# Residue replacements in an antibody Fv modelled against a PIN family toxin

The target was the PIN family toxin component of a toxin-antitoxin system from a Verrucomicrobiota bacterium.

Target sequence: MKRVVCDTNVILSGMLWNGAPRQVLARIEQGKHNLFTSRVLLEELDRVLRYSKFITIFGKAGLGRRDVLRWMVRNSTIVMAKPLDRPVVLADPSDDCVLACAVSASAEAVVSGDKHLLAIHSFRGIPILTTGRFLAVR

Starting Fv, numbered sequentially along each chain: VH: EVKLVESGGGLVKLGGSLKLSCAASGFTLSDYLTSWVRQTPEKRLELVAAIDPESGEKYYPDTVKGLFTISRDNAKNTLYLQMSRLKSEDTALYYCTRGDESSIAEYAMAYWGQGTSVTVSS VL: DIVLTQSTSSLSASLGDRVTITCRASQDVHSELSWYQQRPDGTVKLLIYYSKILQSGVPSRFSGSGSGTDYSLTITNLEQEDIATYFCQQTADGPSWTFGGGTKLEIK

Backbone model:
């Protein structure tokens, strides 16, 4: 059983489109991975879902902001994430919240589509993987 | 510090009217969902009115629709509940409530006042 | 209206115990369920929202779980200040946003 954290883009892409992000979410729904999140990450997801472009895209898909949040709460374990001691991803502070959650959850992987996170490769022994690479690992 | 102080409760005759007030401090009323929740003598909790901060839309359960009116005075930062044609089942402790800072908790009531008591006599 | 049933109206436990309080909804509330603590003096606090998310300032010995129609609140390492009545509330279907009947917790 793998303990995993997904960034916001993986969640959004998996809810909207067919492809590797969707397959990651399906494996979580099937219980093959234990998805971890934090209050801060859920608040970020909610904030992004309120952007007009995502309201439009999700509306065309027949989904609303509440459907995505309901999925997250149903399919994840909430941890109390301690902030990192110092900034790691200066270009995008929200990426530090992903890393903080992963450390607090003792995650075995971070699954991300974010170039800044992926450029780190691993953080405190936790690999940062694309959805495709994550699915290729047993 | 978020604070909610209810007033205006008391003894009222069957069929009468009463206006409750909730003085808010530490936040701007119109920025948050605010509501009135009552606790009956049987200790059951019932929402009786709410007002949405973004739309200003007012919500009432069927039990009080057309009888109770929620309103706010933004200049005084005060929420009101106007109650009309009061019945014995309206006897309760009336709480003023405010929603959470987080929009995820849309209708969860993060802050509560101490309540003001309404007794409807026959 | 969605009916919330807290099947246990009163519950006694010892200090340090683990306690679980249940709430069943008459239909799916999609995890949009909150838990409140009402102390004997009438003070009410939000503990948990969205079935699992701990409110700021609430001790981590409180946790929530469940999905669909079945939800629970768990208190570990029970303390004296936990003497209260606990209410669930659904926020899935308004305008009533109904509450459960409450579970009174006493320390024996």
């Amino acid at each position: 059983m793998k303990r995993v954290v997904c960034d916001t883009n993986v969640i959004l892409s998996g809810m909207l489109w067919n492809g590797a992000p969707r397959q990651v979410l399906a494996r979580i729904e099937q219980g093959k991975h234990n998805l971890f999140t934090s209050r801060v990450l859920l608040e970020e997801l909610d904030r992004v879902l309120r952007y007009s472009k995502f309201i439009t895209i999700f509306g065309k898909a027949g989904l609303g902001r509440r459907d995505v949040l309901r999925w997250m709460v149903r399919n994840s374990t909430i941890v109390m994430a301690k902030p990192l001691d110092r900034p790691v991803v200066l270009a995008d502070p929200s990426d530090d919240c992903v890393l903080a959650c992963a450390v607090s959850a003792s995650a075995e992987a971070v699954v991300s589509g974010d170039k800044h996170l992926l450029a780190i490769h691993s953080f405190r022994g936790i690999p940062i993987l694309t959805t495709g690479r994550f699915l290729a690992v047993r | 510090e978020v604070k909610l102080v209810e007033s205006g409760g008391g003894l009222v005759k069957l069929g009468g009217s009463l206006k409750l007030s909730c003085a808010a401090s530490g936040f701007t009323l119109s920025d948050y969902l605010t509501s009135w929740v009552r606790q009956t003598p049987e200790k059951r909790l019932e929402l009786v009115a709410a007002i949405d901060p973004e739309s200003g839309e007012k919500y009432y359960p069927d039990t009080v629709k057309g009888l109770f009116t929620i309103s706010r005075d933004n200049a005084k930062n005060t929420l009101y509940l106007q109650m009309s044609r009061l019945k014995s089942e309206d006897t309760a402790l009336y709480y003023c409530t405010r929603g959470d800072e987080s929009s995820i908790a849309e209708y969860a009531m993060a802050y509560w006042g101490q309540g003001t008591s309404v007794t409807v006599s026959s | 209206d969605i009916v919330l049933t807290q099947s246990t109206s009163s519950l006694s436990a010892s200090l340090g115990d683990r306690v679980t309080i249940t709430c069943r909804a008459s239909q799916d509330v999609h995890s949009e369920l909150s838990w409140y603590q009402q102390r004997p003096d009438g003070t009410v606090k939000l503990l948990i929202y969205y079935s699992k998310i701990l409110q700021s300032g609430v001790p981590s010995r409180f946790s929530g779980s469940g999905s669909g129609t079945d939800y629970s609140l768990t208190i570990t390492n029970l303390e004296q200040e936990d003497i209260a009545t606990y209410f669930c509330q659904q926020t899935a279907d308004g305008p009533s946003w109904t509450f459960g009947g409450g579970t009174k917790l006493e320390i024996k």

All structures and binding outcomes were computed from models of the complex rather than measured.

## Step 1. Light S31D/Y50F

Carrying light S31D/Y50F, the binder was predicted to bind better than the starting design and became the running best. In CDR-L1, light Ser31 had only grazed target Val73, whereas Asp31 lay against it and formed a salt bridge with target Arg74. In CDR-L2, light Phe50 kept the tyrosine's contact with target Val73 and added Arg66, Leu69 and Arg70. Charge pairing, broader packing or both may have outweighed a lost hydrogen bond between the light Thr91 backbone and target Arg66.

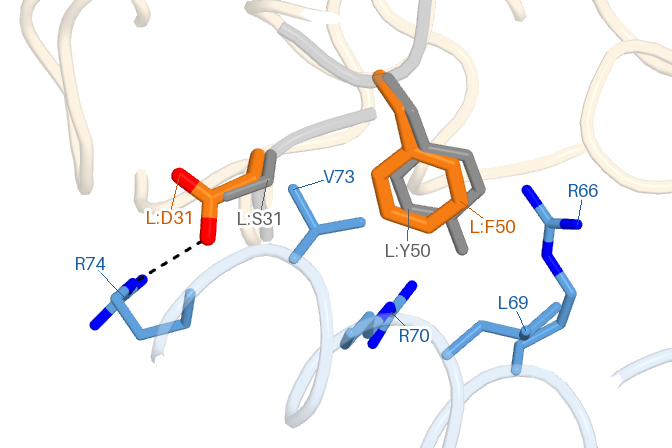
Light S31D/Y50F is shown with old side chains in gray, new ones in orange, and target Arg66, Leu69, Arg70, Val73 and Arg74 in blue. These views use one predicted model apiece and draw its polar contacts as dashes; the description keeps to bonds found in a majority of the models.

## Step 2. Heavy S103L/light T91N

According to the prediction, heavy S103L/light T91N made the binder far worse at holding the target, and the pair was dropped. In CDR-H3, heavy Ser103 had hydrogen-bonded to target Asp46. Leu103 bonded to Asp46 and Arg66 through its backbone and reached target Leu49, Arg50, Arg65 and Leu69. However, heavy Ile104 lost target Leu42 and Glu43, and heavy Asp100 lost its salt bridge to target Arg39, suggesting that the bulkier residue displaced the loop. Light residue 91 made no lasting contact in either form.

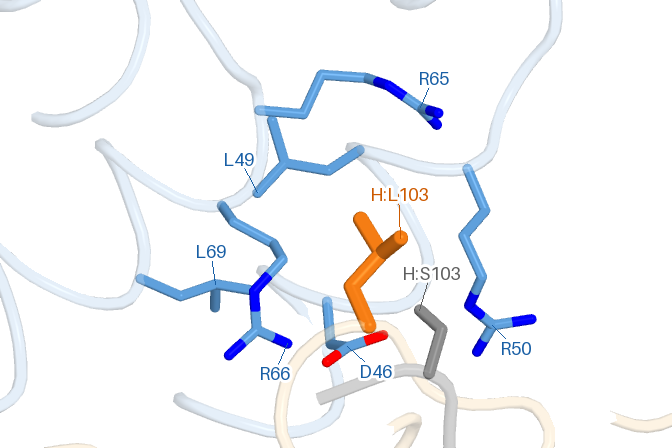
Heavy S103L is shown near target Asp46, Arg50 and Arg66, with the old binder superimposed on the new pose.

## Step 3. Heavy I104H/light F50Q

For the binder carrying heavy I104H/light F50Q, the predicted association was strongly disfavored relative to the running best, which was retained. Heavy Ile104 had rested against target Leu42, Glu43 and Asp46, and light Phe50 against the target helix spanning Arg66 to Val73. The variant could not be placed reliably, but exchanging two hydrophobic side chains for polar ones plausibly weakened this packing.

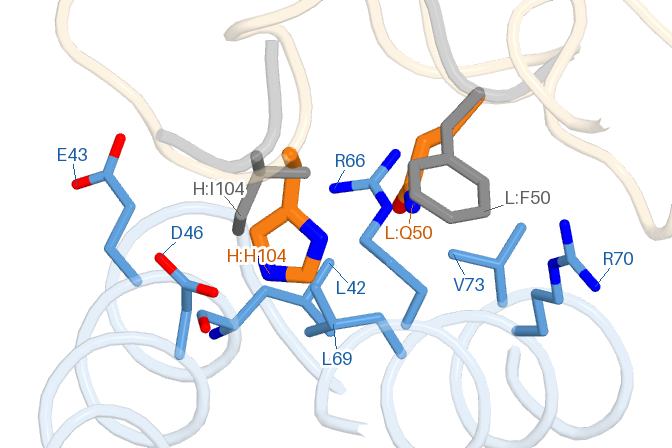
Heavy I104H/light F50Q is overlaid on the earlier design's pose, beside target Leu42, Asp46, Leu69 and Val73.

## Step 4. Light H30Y/Y49Q

The light H30Y/Y49Q variant's predicted binding paralleled that of the running best, and it was not adopted. Light Tyr30 lay against target Arg70 as histidine had. In the framework, light Gln49 lost the tyrosine's hydrogen bond to target Arg39, but light Gln55 gained one, perhaps compensating.

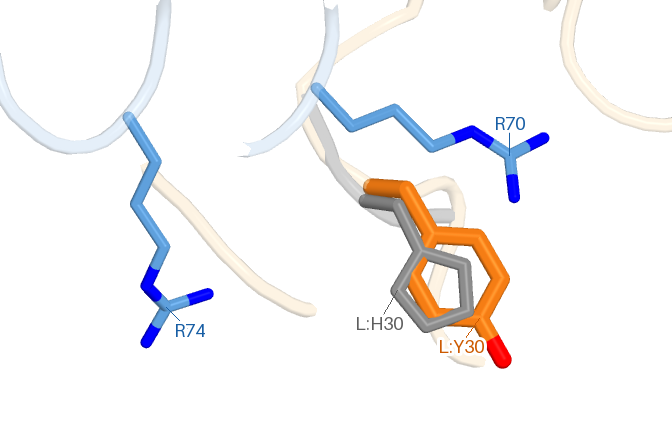
Light H30Y is shown with target Arg70 and Arg74.

## Step 5. Heavy S102F/light D31S

With heavy S102F/light D31S, the modelled complex appeared less stable than that of the running best, which stood. Heavy Phe102 touched target Arg39 and Glu43 but lacked the serine's hydrogen bond to Glu43. Returning light residue 31 to serine removed the salt bridge to target Arg74. Either lost polar interaction could have caused the decline.

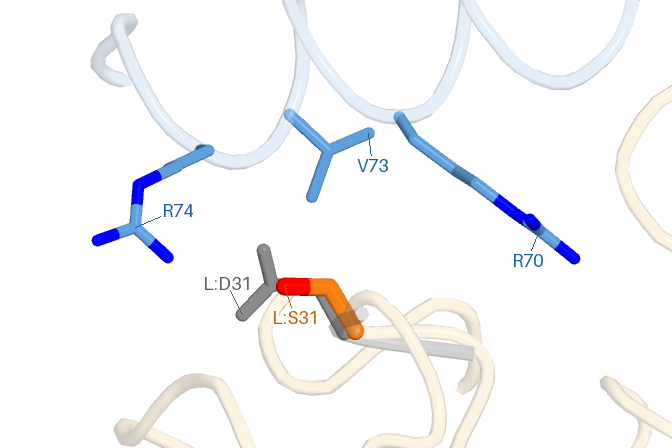
Light D31S is shown with target Arg70, Val73 and Arg74.

## Step 6. Light F50Y/G94K

In comparison to the running best, the binder carrying light F50Y/G94K showed a gain in predicted affinity and took its place. The restored light Tyr50 sat against target Leu69 and Val73 and hydrogen-bonded to the target Arg70 backbone, a bond that a phenylalanine side chain cannot make. In CDR-L3, neither light Gly94 nor Lys94 engaged the target consistently, so the contacts did not explain any contribution from lysine.

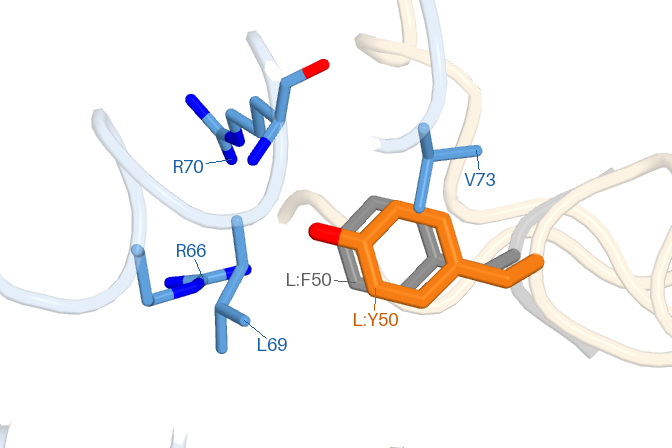
Light F50Y is shown with target Arg66, Leu69, Arg70 and Val73.

## Step 7. Heavy D31E/light D31Q

Carrying heavy D31E/light D31Q, the binder was predicted to bind worse than the running best and was set aside. Light Gln31 contacted target Val73 and Arg74 and bonded to the Arg74 backbone, but its neutral amide could not replace the aspartate's salt bridge. Heavy residue 31 made no lasting contact before or after, leaving the lost charge as the likelier cause.

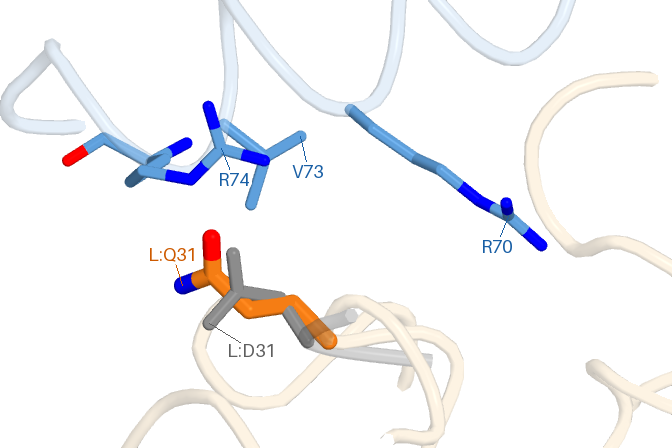
Light D31Q is shown with target Arg70, Val73 and Arg74.

## Step 8. Light H30D/K94G

According to the prediction, light H30D/K94G made the binder much worse at holding the target, and neither replacement was kept. Light His30 had leaned on target Arg70, while light Lys94 had no steady partner. No dependable pose emerged, so the contacts could not distinguish the cost of losing the ring from an indirect effect of removing the lysine.

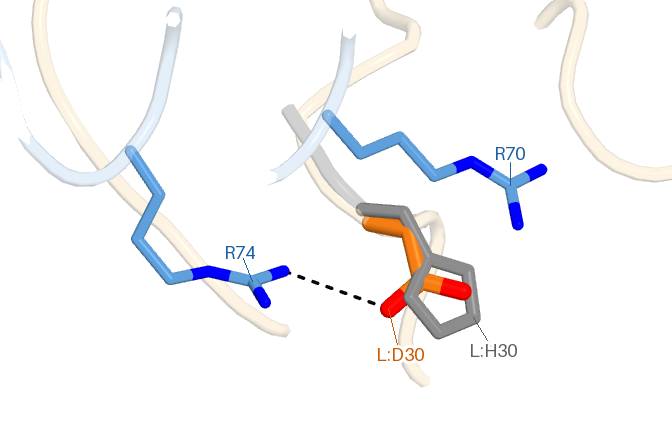
Light H30D is shown with target Arg70 and Arg74.

## Step 9. Light D31A/K52N

For the binder carrying light D31A/K52N, the computed association was heavily disfavored, leaving the running best unchanged. Light Asp31 had paired with target Arg74. Light Lys52 had hydrogen-bonded to the backbone of target Val73 and Ser76 while lying along Val73 and Ile78. The new arrangement was uncertain, but alanine has no charge, and asparagine may have been too short to reach those backbone groups.

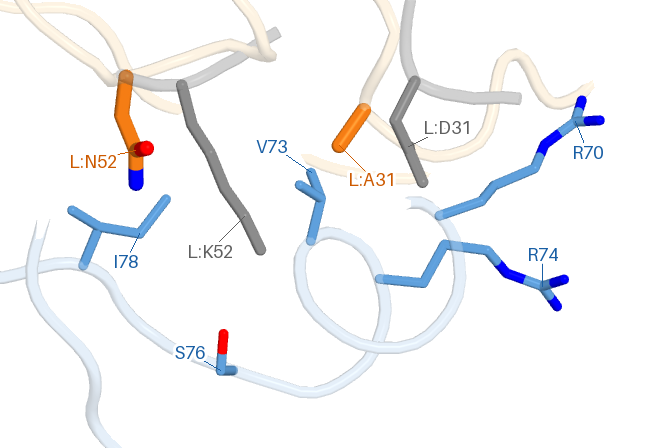
Light D31A/K52N is shown with target Val73, Arg74, Ser76 and Ile78.

## Step 10. Heavy S103E/E106Q

In predicted binding, the heavy S103E/E106Q variant greatly underperformed the running best and was discarded. Heavy Glu103 gained a salt bridge to target Arg50 but placed a negative charge near target Asp46, the serine's former hydrogen-bond partner. Heavy Gln106 lost the glutamate's salt bridge to target Arg65, and light Tyr50 lost contact with target Leu69. Repulsion and these losses may all have contributed.

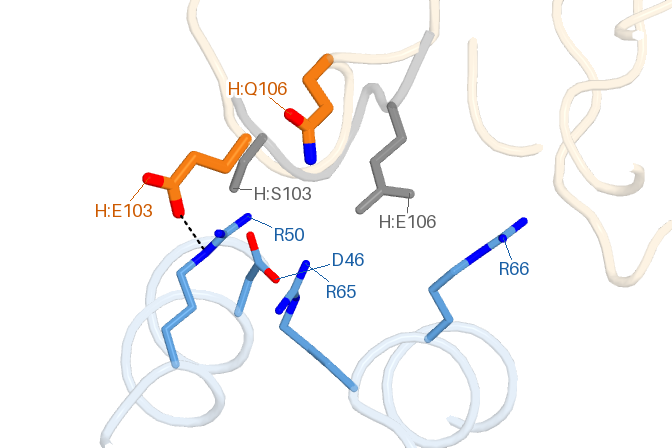
Heavy S103E/E106Q is shown with target Asp46, Arg50, Arg65 and Arg66.

## Step 11. Heavy S103D/I104V

With heavy S103D/I104V, the modelled complex appeared about as stable as that of the running best, which was kept. Like glutamate, heavy Asp103 paired with target Arg50 while sitting near Asp46. The smaller heavy Val104 retained target Glu43 and Asp46 but lost Leu42 and Leu69, and light Ile53 picked up Leu42. An acid at heavy 103 was thus tolerable here, hinting that the loss in step 10 came from E106Q or from glutamate's extra length.

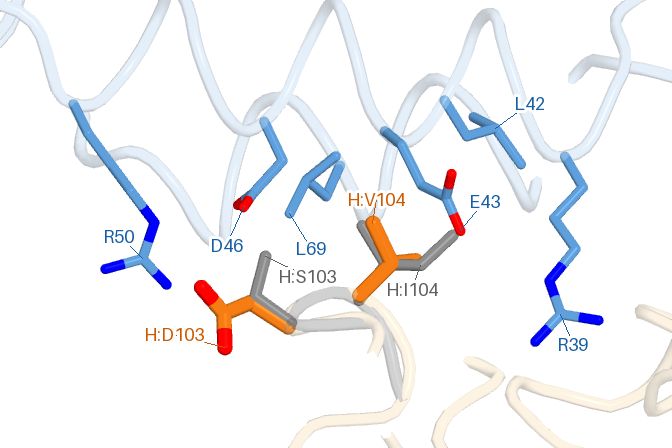
Heavy S103D/I104V is shown with target Leu42, Glu43, Asp46, Arg50 and Leu69.

## Step 12. Heavy E106P/light H30S

Compared with the running best, the binder carrying heavy E106P/light H30S showed a large loss of predicted affinity and was not pursued. The replacements removed the heavy-chain acid paired with target Arg65 and the light-chain ring beside target Arg70. Proline may also have distorted CDR-H3, although the model was too uncertain to show this.

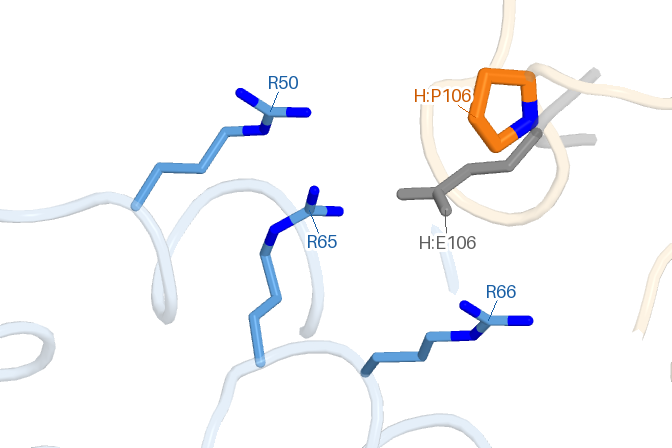
Heavy E106P is shown with target Arg50, Arg65 and Arg66.

## Step 13. Light D28L/Y50E

Carrying light D28L/Y50E, the binder was predicted to bind far worse than the running best and was dropped. Light Asp28 had formed a salt bridge with target Arg74, and light Tyr50 had covered target Leu69 and Val73. No binding geometry could be trusted, but both exchanges looked mismatched: leucine cannot pair with a charge, and glutamate is costly to bury against nonpolar residues.

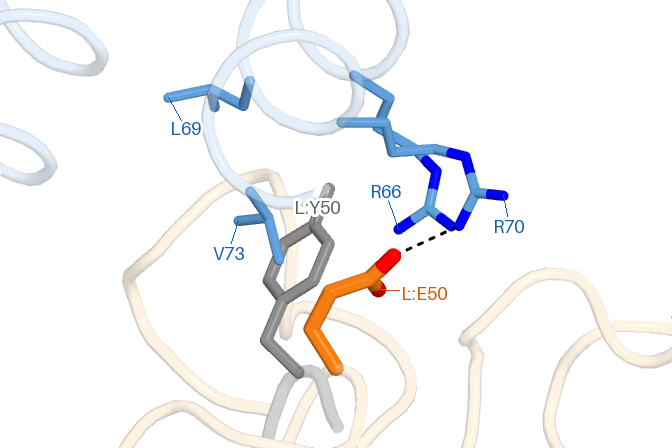
Light Y50E is shown with target Arg66, Leu69, Arg70 and Val73.

## Step 14. Light H30Q/I53V

By the prediction, light H30Q/I53V left the binder far worse at holding the target, so the running best stood. Light Gln30 kept the histidine's contact with target Arg70 and added a hydrogen bond, while light Val53 retained target Ile78 and added Leu42. Elsewhere, heavy Tyr107 gained target Arg66 and light Tyr50 lost target Leu69. These modest changes did not explain so large a decline.

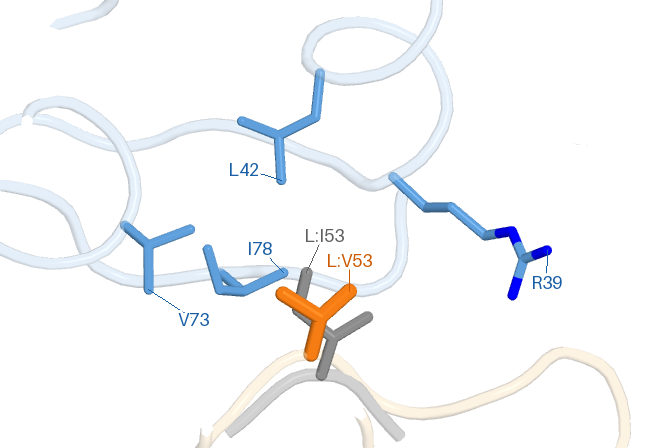
Light I53V is shown with target Arg39, Leu42, Val73 and Ile78.

## Step 15. Light D28V/L54R

For the binder carrying light D28V/L54R, the predicted association was disfavored relative to the running best, and the pair was not kept. Light Val28 gave up the salt bridge to target Arg74. Light Arg54 lost the leucine's backbone hydrogen bond to target Arg39 and only brushed Arg39 and Met80. The bridge from heavy Glu106 to target Arg65 also disappeared, so several polar losses may have added up.

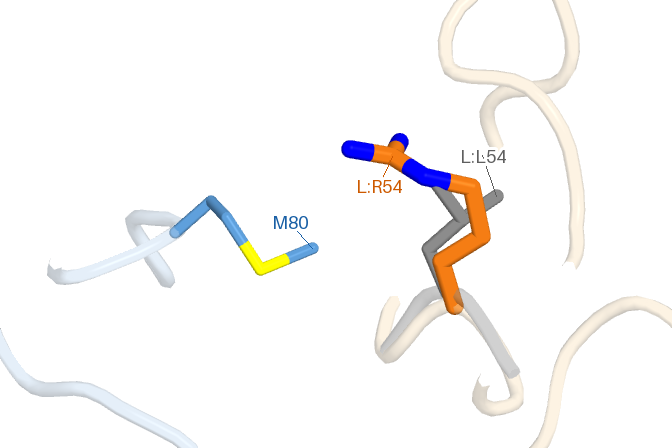
Light L54R is shown with target Met80.

## Step 16. Light S51E/K52D

The light S51E/K52D variant's predicted binding fell far short of the running best, which remained in place. Light Ser51 had only skimmed target Val73, whereas light Lys52 had bonded to the backbone of target Val73 and Ser76. The pose was unresolved, but a carboxylate cannot donate hydrogen bonds as lysine does, which probably contributed.

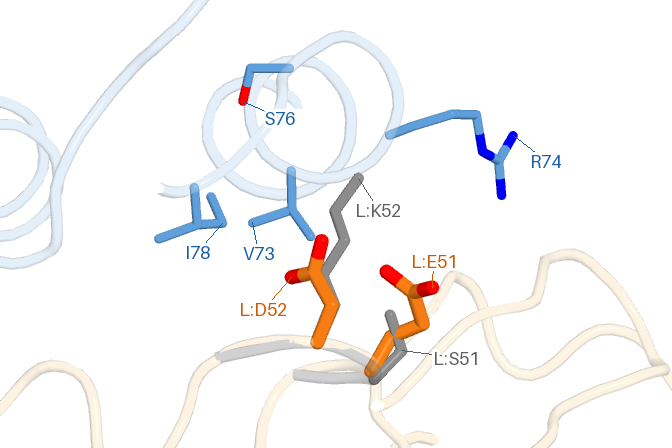
Light S51E/K52D is overlaid on the earlier design's pose, beside target Val73, Arg74, Ser76 and Ile78.

## Step 17. Heavy E106L/light I53N

With heavy E106L/light I53N, the modelled complex appeared much less stable than that of the running best, and the variant was discarded. The binder adopted a different pose, in which heavy Leu106 met target Leu69, Arg70 and Val73 and the salt bridge to Arg65 was gone. Light Asn53 traded packing against target Ile78 for a hydrogen bond to Arg39. The new contacts apparently did not make up for the old.

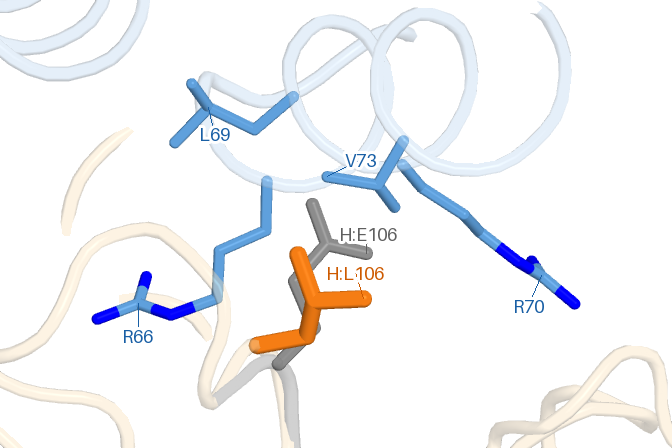
Heavy E106L is shown near target Leu69, Arg70 and Val73, with the old binder superimposed on the new pose.

## Resulting design and target preferences

The overall best design came from step 6 and differed from the start only by light S31D/G94K. It was predicted to bind far better than the starting Fv, with moderate confidence in the modelled interface.

Final sequence: VH: EVKLVESGGGLVKLGGSLKLSCAASGFTLSDYLTSWVRQTPEKRLELVAAIDPESGEKYYPDTVKGLFTISRDNAKNTLYLQMSRLKSEDTALYYCTRGDESSIAEYAMAYWGQGTSVTVSS VL: DIVLTQSTSSLSASLGDRVTITCRASQDVHDELSWYQQRPDGTVKLLIYYSKILQSGVPSRFSGSGSGTDYSLTITNLEQEDIATYFCQQTADKPSWTFGGGTKLEIK

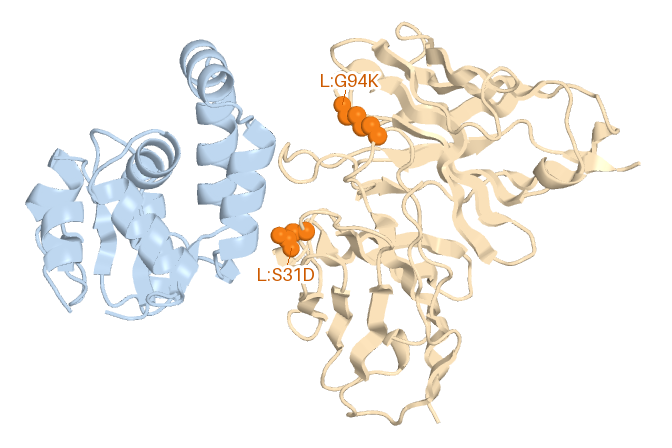
The final complex is shown with the target in pale blue, the binder in pale orange and the side chains that differ from the start as orange spheres.

The predictions favored acids facing the target's arginine-rich helix: light Asp28 and Asp31 at target Arg74, heavy Glu106 at target Arg65, and light Glu32, which was never varied, at target Arg66 and Arg70. They also favored an aromatic residue at light 50 over target Leu69 and Val73, histidine or tyrosine at light 30 beside target Arg70, and a long hydrogen-bond donor, lysine, at light 52. Branched hydrophobic residues suited heavy 104 and light 53, and small polar residues at heavy 102 and 103 suited target Glu43 and Asp46. Light Lys94 accompanied a gain but had no evident contact role.

The predictions disfavored removing those acids, losing the rings at light 30 and 50, shortening light Lys52, and placing large side chains at heavy 102 or 103. Extra negative charge was no general remedy, since variants with acids at light 30, 50, or 51 and 52 all fared much worse. Because replacements came in pairs, each positional preference remained an inference.